# Designing a binder for adenylate kinase, one mutation at a time

The target is a bacterial adenylate kinase.

Target sequence: MAEVVYLTGAPATGKSTLTRALKEQIQDLQIFEFGERLTARLLSSGRVSDQTELRSRSAGAITLDDVREVDRELLDFVATHRTTRPVIIDSHAVTKENYGYRVTPYSLKEFEKLGPTQIWVLYTEPQVALQRIANNAQGRPQITEEEARFHTQLQASVATTYGMHLGTAIHFFDSAAPCAELASQLAARLMRS

Starting design: MRNRRTRIKAENNEFLEFSLDYNILTLIDKDGNVVVIPATSPEYQKFVKEVKEKGLTTYEDIMKFAGKYLVKVLEEDEGIDYGKIEVEIEDE

Co-folded model of the target and the binder:
């Protein structure tokens, strides 16, 4: 059985950049990006016409059945690949909303069946996150330093809850470090015990 | 003041648990999704302003308003109508 990593972090922490760098180093790495699967589902169903509409309507367009179906796809993906290949699950349970935050956790039973071998929390200092958001918004509204800090802390708290429940080690990584160096260190965790 | 359970009874007999602790409003829906409105959010400041404008001062009045406020946020966010609601405050 290969490593199965649950990777999470607040926006602007560099998760996608990291997973791309890891894939370049590990040719058989399997990556499941929950948000991309959900987006693809909404676009293919015709309930939204493009990414711009999705960003403006995401909370109202996404149904519980959409989330449940992507959850099922995730379980199948992990079960299929973990026998021979390392797996990264790129997901986050905490979304910034206009009113505050929304936490959408896995059910405890589903998370146990998912069975991550490691939990990785990507973080960065709030000032770094704010600079990244200012330079590349990707549809995200501007936020305060306090909001960025709270989002990061809430993501970490949710991940810690999962790790405590499963007895799985939780590792925190500062994404302010150069991505190639961070990716090399983390690739070793996926390939060696 | 012992353990107090605060929840919203929706028209379909669903219950939505909510709290206001440490200047954080939370609501947990039937599926385990959580709305979190912390003191750092402009929405929390709007909630506090409305509490003051309505002259609400007792725990019971504030919590009844908080429950209705959270349901309205949830309805706008999810596009769902919970119908008539009642806020229940119970000692456990």
């Amino acid at each position: 059985m290969a490593e199965v990593v649950y990777l999470t972090g607040a926006p602007a922490t560099g998760k996608s950049t990291l997973t791309r760098a890891l894939k370049e180093q590990i040719q058989d790495l399997q990556i499941f990006e929950f948000g991309e699967r959900l987006t693809a589902r909404l676009l293919s169903s015709g309930r939204v016409s493009d990414q711009t509409e999705l960003r403006s309507r995401s909370a109202g367009a996404i149904t519980l059945d959409d989330v449940r179906e992507v959850d099922r796809e995730l379980l199948d993906f992990v079960a299929t690949h973990r026998t021979t290949r390392p797996v990264i699950i790129d997901s986050h349970a905490v979304t910034k909303e206009n009113y505050g935050y929304r936490v959408t956790p896995y059910s405890l039973k589903e998370f146990e069946k998912l069975g991550p071998t490691q939990i990785w929390v990507l973080y960065t200092e709030p000032q770094v996150a704010l600079q990244r958001i200012a330079n590349n918004a990707q549809g995200r509204p501007q936020i305060t330093e306090e909001e960025a800090r709270f989002h990061t802390q809430l993501q970490a708290s949710v991940a810690t809850t999962y790790g405590m429940h499963l007895g799985t080690a939780i590792h925190f990584f500062d994404s302010a470090a150069p991505c190639a160096e961070l990716a090399s260190q983390l690739a070793a965790r996926l390939m060696r015990s | 003041m012992r353990n107090r359970r605060t929840r919203i009874k929706a028209e379909n007999n669903e219950f939505l648990e909510f709290s206001l602790d440490y200047n954080i409003l939370t609501l947990i829906d039937k599926d385990g999704n959580v709305v979190v409105i912390p003191a750092t959010s402009p929405e929390y400041q709007k909630f506090v302003k409305e509490v003051k404008e309505k002259g609400l001062t007792t725990y019971e009045d504030i919590m009844k308003f908080a429950g209705k406020y959270l349901v309205k946020v949830l309805e706008e966010d999810e596009g769902i109508d919970y119908g008539k609601i009642e806020v229940e405050i119970e000692d456990e």

The structures and the outcomes below all come from a prediction model's view of the interface; none of them was measured in a lab.

## D31N

Asp31 sits in a binder loop. In the starting design, which is the first working design, it rests against the target's Leu64 and forms a salt bridge with the target's Arg68. Asn keeps nearly the same size but drops the negative charge. Does D31N favour binding or disfavour it?

Result: Neither, it seems. Predicted binding stays about the same, and the working design is unchanged.

Asn31 still rests against Leu64, but the salt bridge to Arg68 is gone. Losing it at no visible cost suggests that this charge pair adds little to the predicted binding.

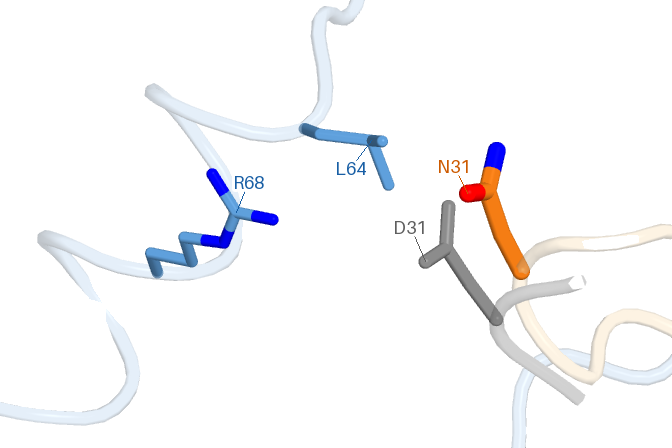
Close-up of D31N with the target's Leu64 and Arg68; the old side chain is gray, the new one orange and the target's residues blue. Each close-up shows one of several predicted models, with close polar atoms joined by dashes; the text goes by what most predictions agree on, which may be fewer bonds.

## G32R

Gly32 opens the binder's fourth strand, where it has only slight contact with the target's Val103 and Pro105. Arg replaces a residue with no side chain by one that is long and positively charged. What verdict would you give G32R for binding the target?

Result: Unfavourable; predicted binding goes down. The working design keeps Gly32.

The model doesn't settle on a position for Arg32 against the target, so there are no new contacts to read. A likely reason is size: a long side chain may be hard to fit where there was none before.

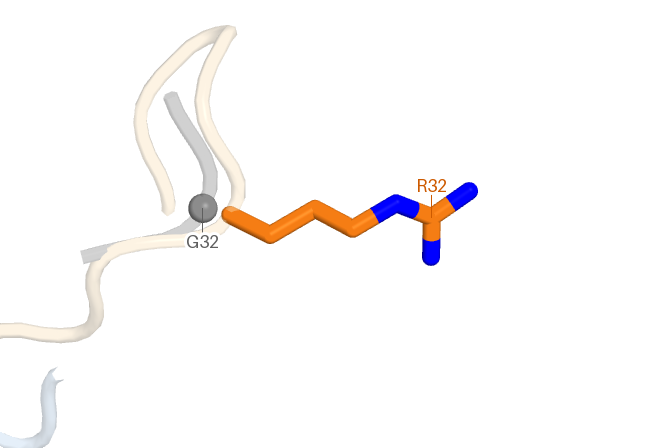
Close-up of G32R, with no target residue close enough to be drawn.

## T40N

Thr40 lies in the loop after the fourth strand, with a light touch on the target's Glu146. Asn swaps its small hydroxyl side chain for a somewhat larger amide. Choose one label for T40N: beneficial, detrimental or neutral.

Result: Detrimental, by the model's prediction. Thr40 stays in the working design.

Asn40 has no reliably placed contact with the target. The light touch on Glu146 is lost, but that was a small contact to begin with, so it doesn't fully explain the drop.

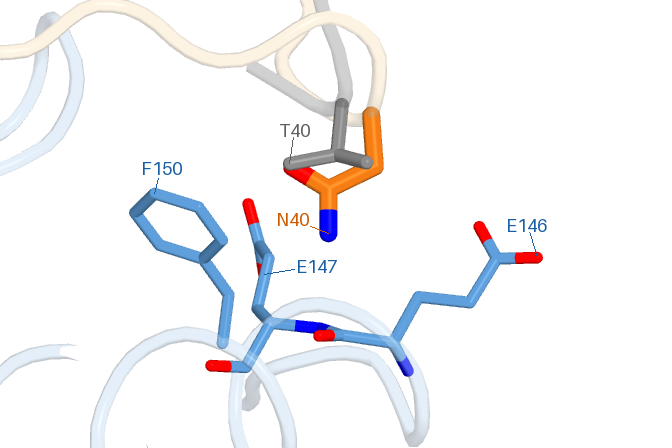
Close-up of T40N with the target's Glu146, Glu147 and Phe150.

## D31S

This design returns to loop position 31, where the working design still has Asp against the target's Leu64 and paired with Arg68. Ser is smaller and uncharged. Real talk, is D31S bad news for binding?

Result: No, it's neutral news. Predicted binding is about the same, and Asp31 stays.

Ser31 keeps only a faint contact with Leu64 and has no salt bridge. Elsewhere, the binder's Ile24 now rests against the target's Phe150, which may make up for some of the loss. As with Asn, removing the charge costs nothing noticeable.

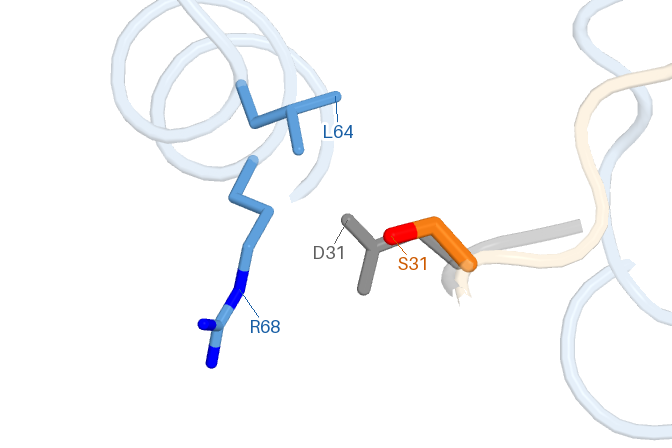
Close-up of D31S with the target's Leu64 and Arg68.

## K30R

Lys30, next door in the same loop, has no steady contact with the target. Arg keeps the positive charge on a different, bulkier head group. Is the K30R variant an improvement over the working design for binding the target?

Result: No, it's on par in the prediction. Lys30 stays.

Arg30 finds no steady contact either, though Ile24 again gains one with the target's Phe150. Trading one positive residue for another that also stays clear of the target would be expected to change little.

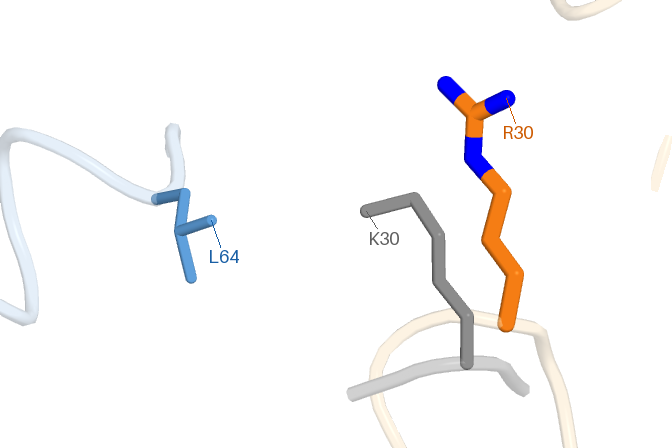
Close-up of K30R with the target's Leu64.

## T40S

Back at loop position 40, Thr40 still grazes the target's Glu146. Ser keeps the hydroxyl and loses a methyl group. Does T40S favour binding or disfavour it?

Result: Neither, it seems; predicted binding holds level. The working design keeps Thr40.

Ser40 lightly touches Glu146 and its neighbour Glu147. Ser is close to Thr in size and chemistry, which probably explains why this swap is tolerated where the amide of Asn was not.

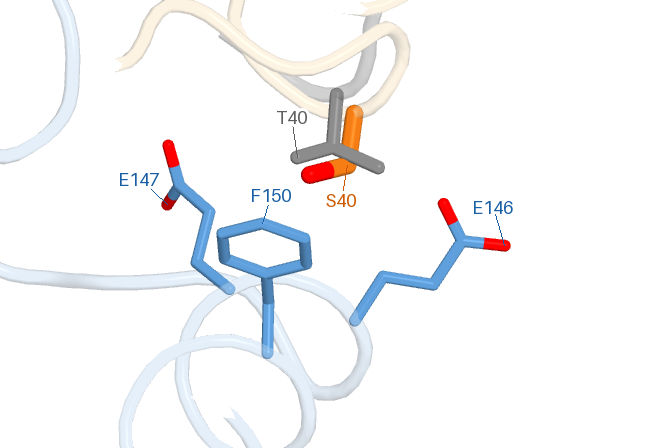
Close-up of T40S with the target's Glu146, Glu147 and Phe150.

## N33D

Asn33 is in the binder's fourth strand, resting against the target's Thr104. Asp has almost the same shape but carries a negative charge, and the target's Arg102 is close by. What verdict would you give N33D for binding the target?

Result: Favourable; predicted binding goes up. N33D is carried forward into a new working design.

Asp33 keeps its contact with Thr104 and adds a hydrogen bond to it. It also rests against Arg102 and forms a salt bridge with it. The likely reason is the new charge pairing, since size hardly changes.

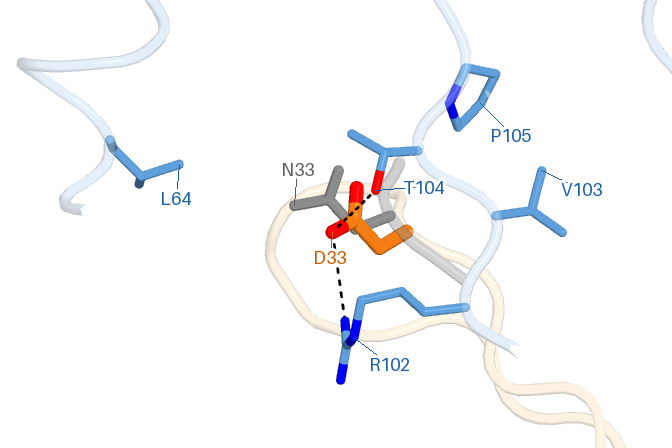
Close-up of N33D with the target's Leu64, Arg102, Val103, Thr104 and Pro105.

## D31I

In the new working design, Asp31 still lies against the target's Leu64, but its salt bridge with Arg68 no longer appears. Ile offers a larger, greasy side chain in place of the charge. Choose one label for D31I: beneficial, detrimental or neutral.

Result: Beneficial, by prediction. D31I joins N33D in the working design.

Ile31 touches the same residue, Leu64, so the list of contacts looks unchanged. What differs is the chemistry: an aliphatic side chain suits a leucine better than a charged one does. That also fits the earlier swaps to Asn and Ser, which removed the charge without adding any greasy surface and made no clear difference.

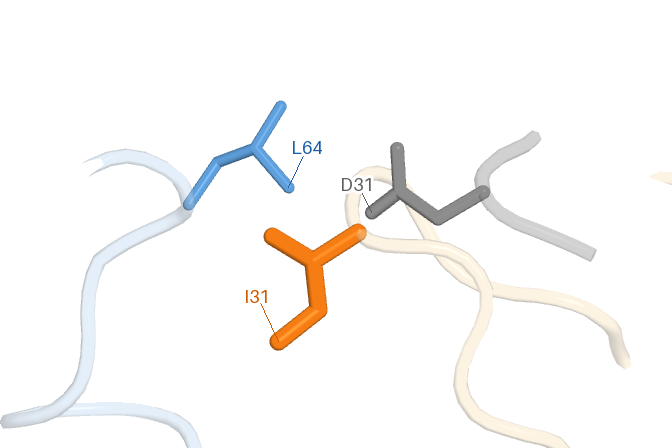
Close-up of D31I with the target's Leu64.

## D33N

This design puts Asn back at position 33 while keeping Ile31. In the working design, Asp33 rests against the target's Arg102 and Thr104 and holds a salt bridge with Arg102. Real talk, is D33N bad news for binding?

Result: Yes, predicted binding suffers, and by a large margin. Asp33 stays.

Asn33 has only faint contact with Arg102, Val103 and Thr104, and the salt bridge is gone. New contacts appear elsewhere, from Ile24 to the target's Phe150 and from Val34 to Val103, but they don't rescue the design. With the shape so similar, the missing negative charge is the likeliest cause, matching the gain seen when Asp first went in.

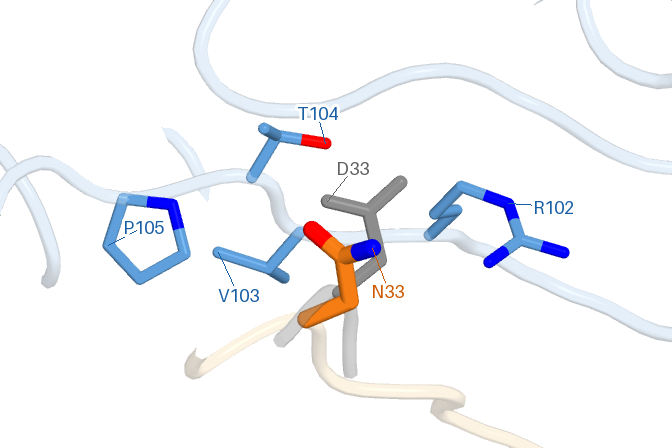
Close-up of D33N with the target's Arg102, Val103, Thr104 and Pro105.

## E43M

Glu43, in the binder's first helix, lies against the target's Tyr99. Met is similar in length but uncharged and greasier. Is the E43M variant an improvement over the working design for binding the target?

Result: No, it's on par in the prediction. Glu43 stays.

Met43 still lies against Tyr99. Meanwhile the binder's Glu78 gains contact and a hydrogen bond with Tyr99, but also comes close to the target's Glu97, which has the same charge. Those changes may offset each other, and Tyr99 seems to accept either side chain at position 43.

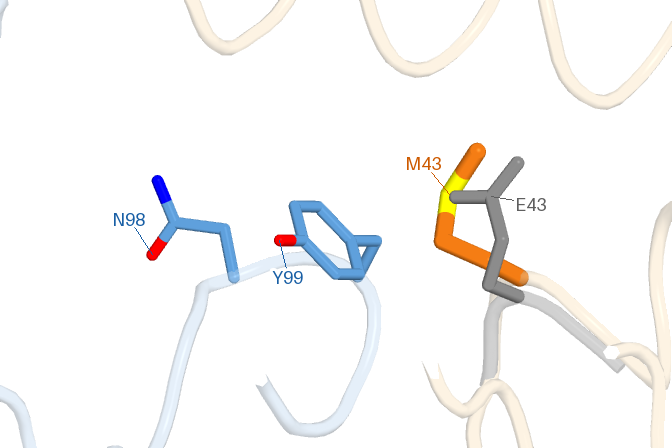
Close-up of E43M with the target's Asn98 and Tyr99.

## L74F

Leu74, in the binder's second helix, makes slight contact with the target's Tyr99 and Arg102. Phe is larger and aromatic, so it could stack against the tyrosine. Does L74F favour binding or disfavour it?

Result: Disfavours it, the model predicts. Leu74 stays.

Phe74 does make fuller contact with Tyr99, yet the design ranks lower. The contacts don't explain this. One possibility is that the bulkier ring strains its surroundings.

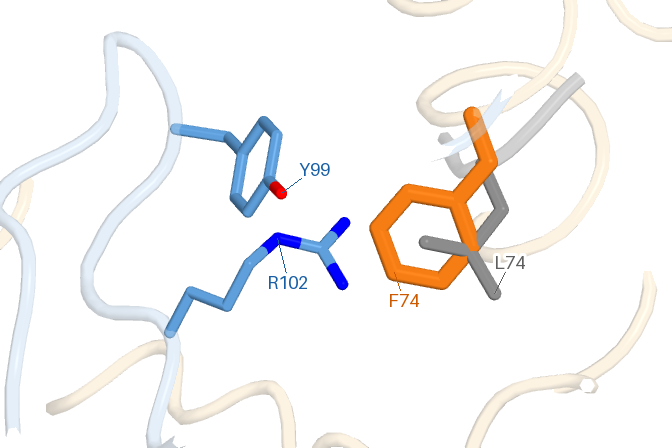
Close-up of L74F with the target's Tyr99 and Arg102.

## V34D

Val34 is in the fourth strand, where its backbone hydrogen-bonds with the backbone of the target's Val103. Asp would put a negative charge on the side chain there. What verdict would you give V34D for binding the target?

Result: Unfavourable; predicted binding goes down sharply. Val34 stays.

The backbone hydrogen bond survives, and Asp34 even rests against Val103. The likely trouble is polarity, with a charged group set against a greasy valine. Asp helps at position 33, beside an arginine, but its neighbour has different company.

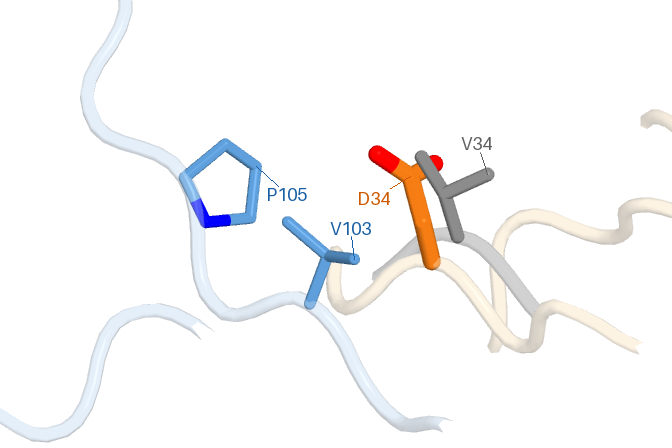
Close-up of V34D with the target's Val103 and Pro105.

## V35I

Val35, the next residue in the strand, lies against the target's Tyr99. Ile adds a single methylene group. Choose one label for V35I: beneficial, detrimental or neutral.

Result: Neutral, by prediction. Val35 stays.

Ile35 keeps the contact with Tyr99 and also reaches Arg102. The two side chains are so alike that a similar ranking is no surprise, and the extra contact seems to add little.

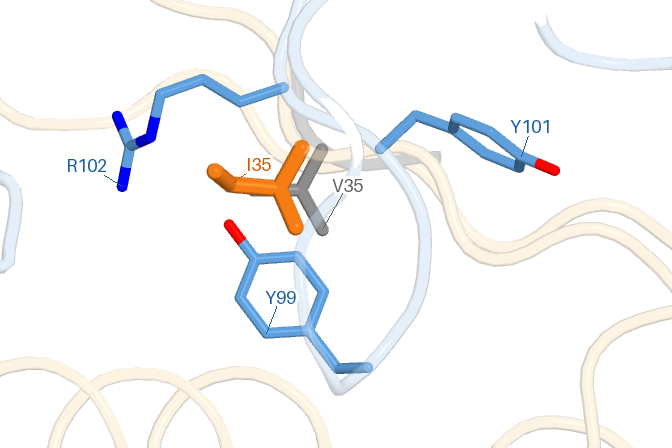
Close-up of V35I with the target's Tyr99, Tyr101 and Arg102.

## D29N

Asp29 is in the binder's third strand, and in the working design it forms a salt bridge with the target's Arg102. Asn would remove its charge. Real talk, is D29N bad news for binding?

Result: No, good news: predicted binding rises. D29N is carried forward with D31I and N33D.

Asn29 only grazes Arg102, and the binder's Glu78 loses its own salt bridge with that arginine. In return, Asp33 now rests against the target's Val103 and Glu78 against Gly60. The contacts don't clearly explain a gain. Perhaps Arg102 needs only one well-placed acid, and easing the crowd of negative charges helps.

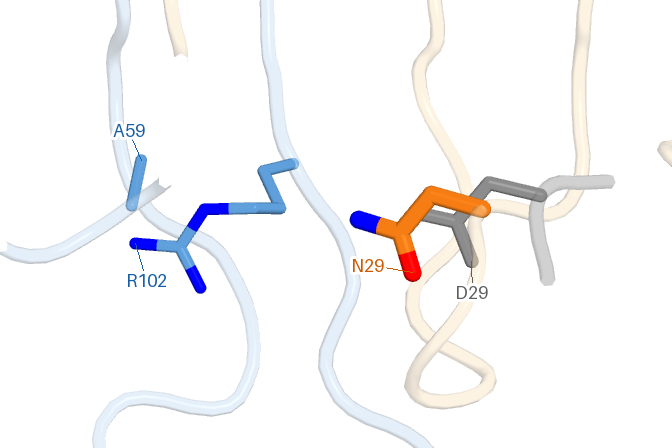
Close-up of D29N with the target's Ala59 and Arg102.

## V34I + A39E + I80L

Three mutations arrive together. Val34 in the fourth strand shares a backbone hydrogen bond with the target's Val103, and Ile makes its side chain slightly larger. Ala39, in the loop that follows, has no steady target contact, and Glu gives it a negative charge. Ile80, in a loop after the second helix, rests against the target's Gly60, and Leu is an aliphatic residue of the same size. Is the V34I + A39E + I80L variant an improvement over the working design for binding the target?

Result: Yes, a predicted improvement. All three mutations are carried forward.

The listed contacts barely move. Ile34 keeps the backbone hydrogen bond, Glu39 still has no steady contact, and Leu80 still rests against Gly60. The contacts therefore don't explain the gain, and since the three were never tried separately, none can be given the credit.

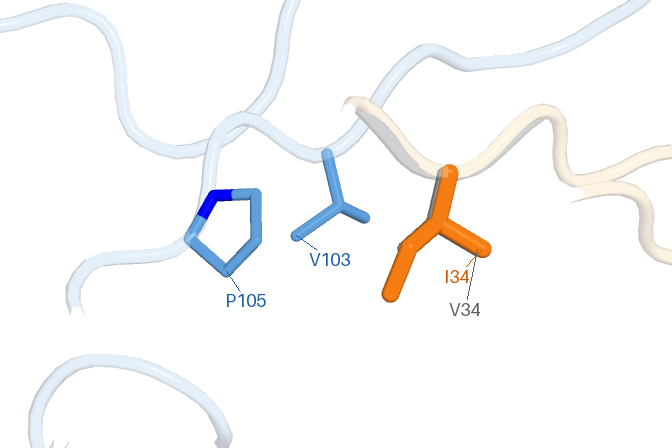
Close-up of V34I with the target's Val103 and Pro105.

## The final design

The overall best is this last design, which combines D29N, D31I, N33D, V34I, A39E and I80L. It is predicted to be far better than the starting design, and its modelled interface is confident.

Final design: MRNRRTRIKAENNEFLEFSLDYNILTLINKIGDIVVIPETSPEYQKFVKEVKEKGLTTYEDIMKFAGKYLVKVLEEDEGLDYGKIEVEIEDE

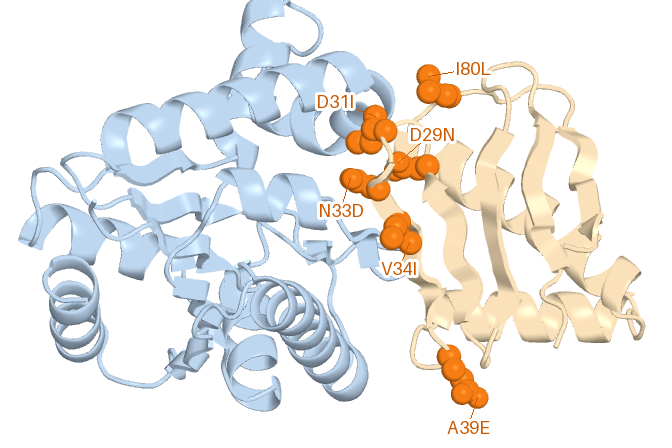
The whole final complex, with the target in pale blue, the binder in pale orange and the side chains that differ from the start as orange spheres.

## What this target wants from a binder

The predictions favor a binder strand laid along the target's own strand. In the final model, the backbones of Ile34 and Val36 hydrogen-bond with those of the target's Val103 and Tyr101. Side chains along this stretch should suit their neighbours without disturbing that pairing.

Position 33 has the clearest need: a negative charge beside the target's Arg102. Asp is better than Asn there in both directions of the swap. More acid is not automatically better, though, because Asn beats Asp at position 29.

Position 34 calls for an aliphatic residue, and Asp is strongly disfavoured. Val works and Ile is compatible, though its own effect is untested. Positions 35 and 37 set aliphatic side chains against the target's Tyr99, and at 35 Val and Ile do equally well. Position 31 favors greasy Ile near Leu64; in the final model it also reaches Ile62, Thr63 and Val67.

Around the edges, Pro38 rests against Tyr101 and Phe150, the side chain of Ser41 hydrogen-bonds to the backbone of Tyr99, and Leu80 covers Gly60. These look worth keeping, although only position 80 was varied, and only alongside other changes. Position 43 is forgiving, accepting Glu or Met.

The predictions advise against a long charged side chain at Gly32, Asn at position 40 (where Thr or Ser is fine) and Phe at position 74, even though that Phe gains contact with the target. More contact does not always mean better predicted binding; the side chain also has to suit its place.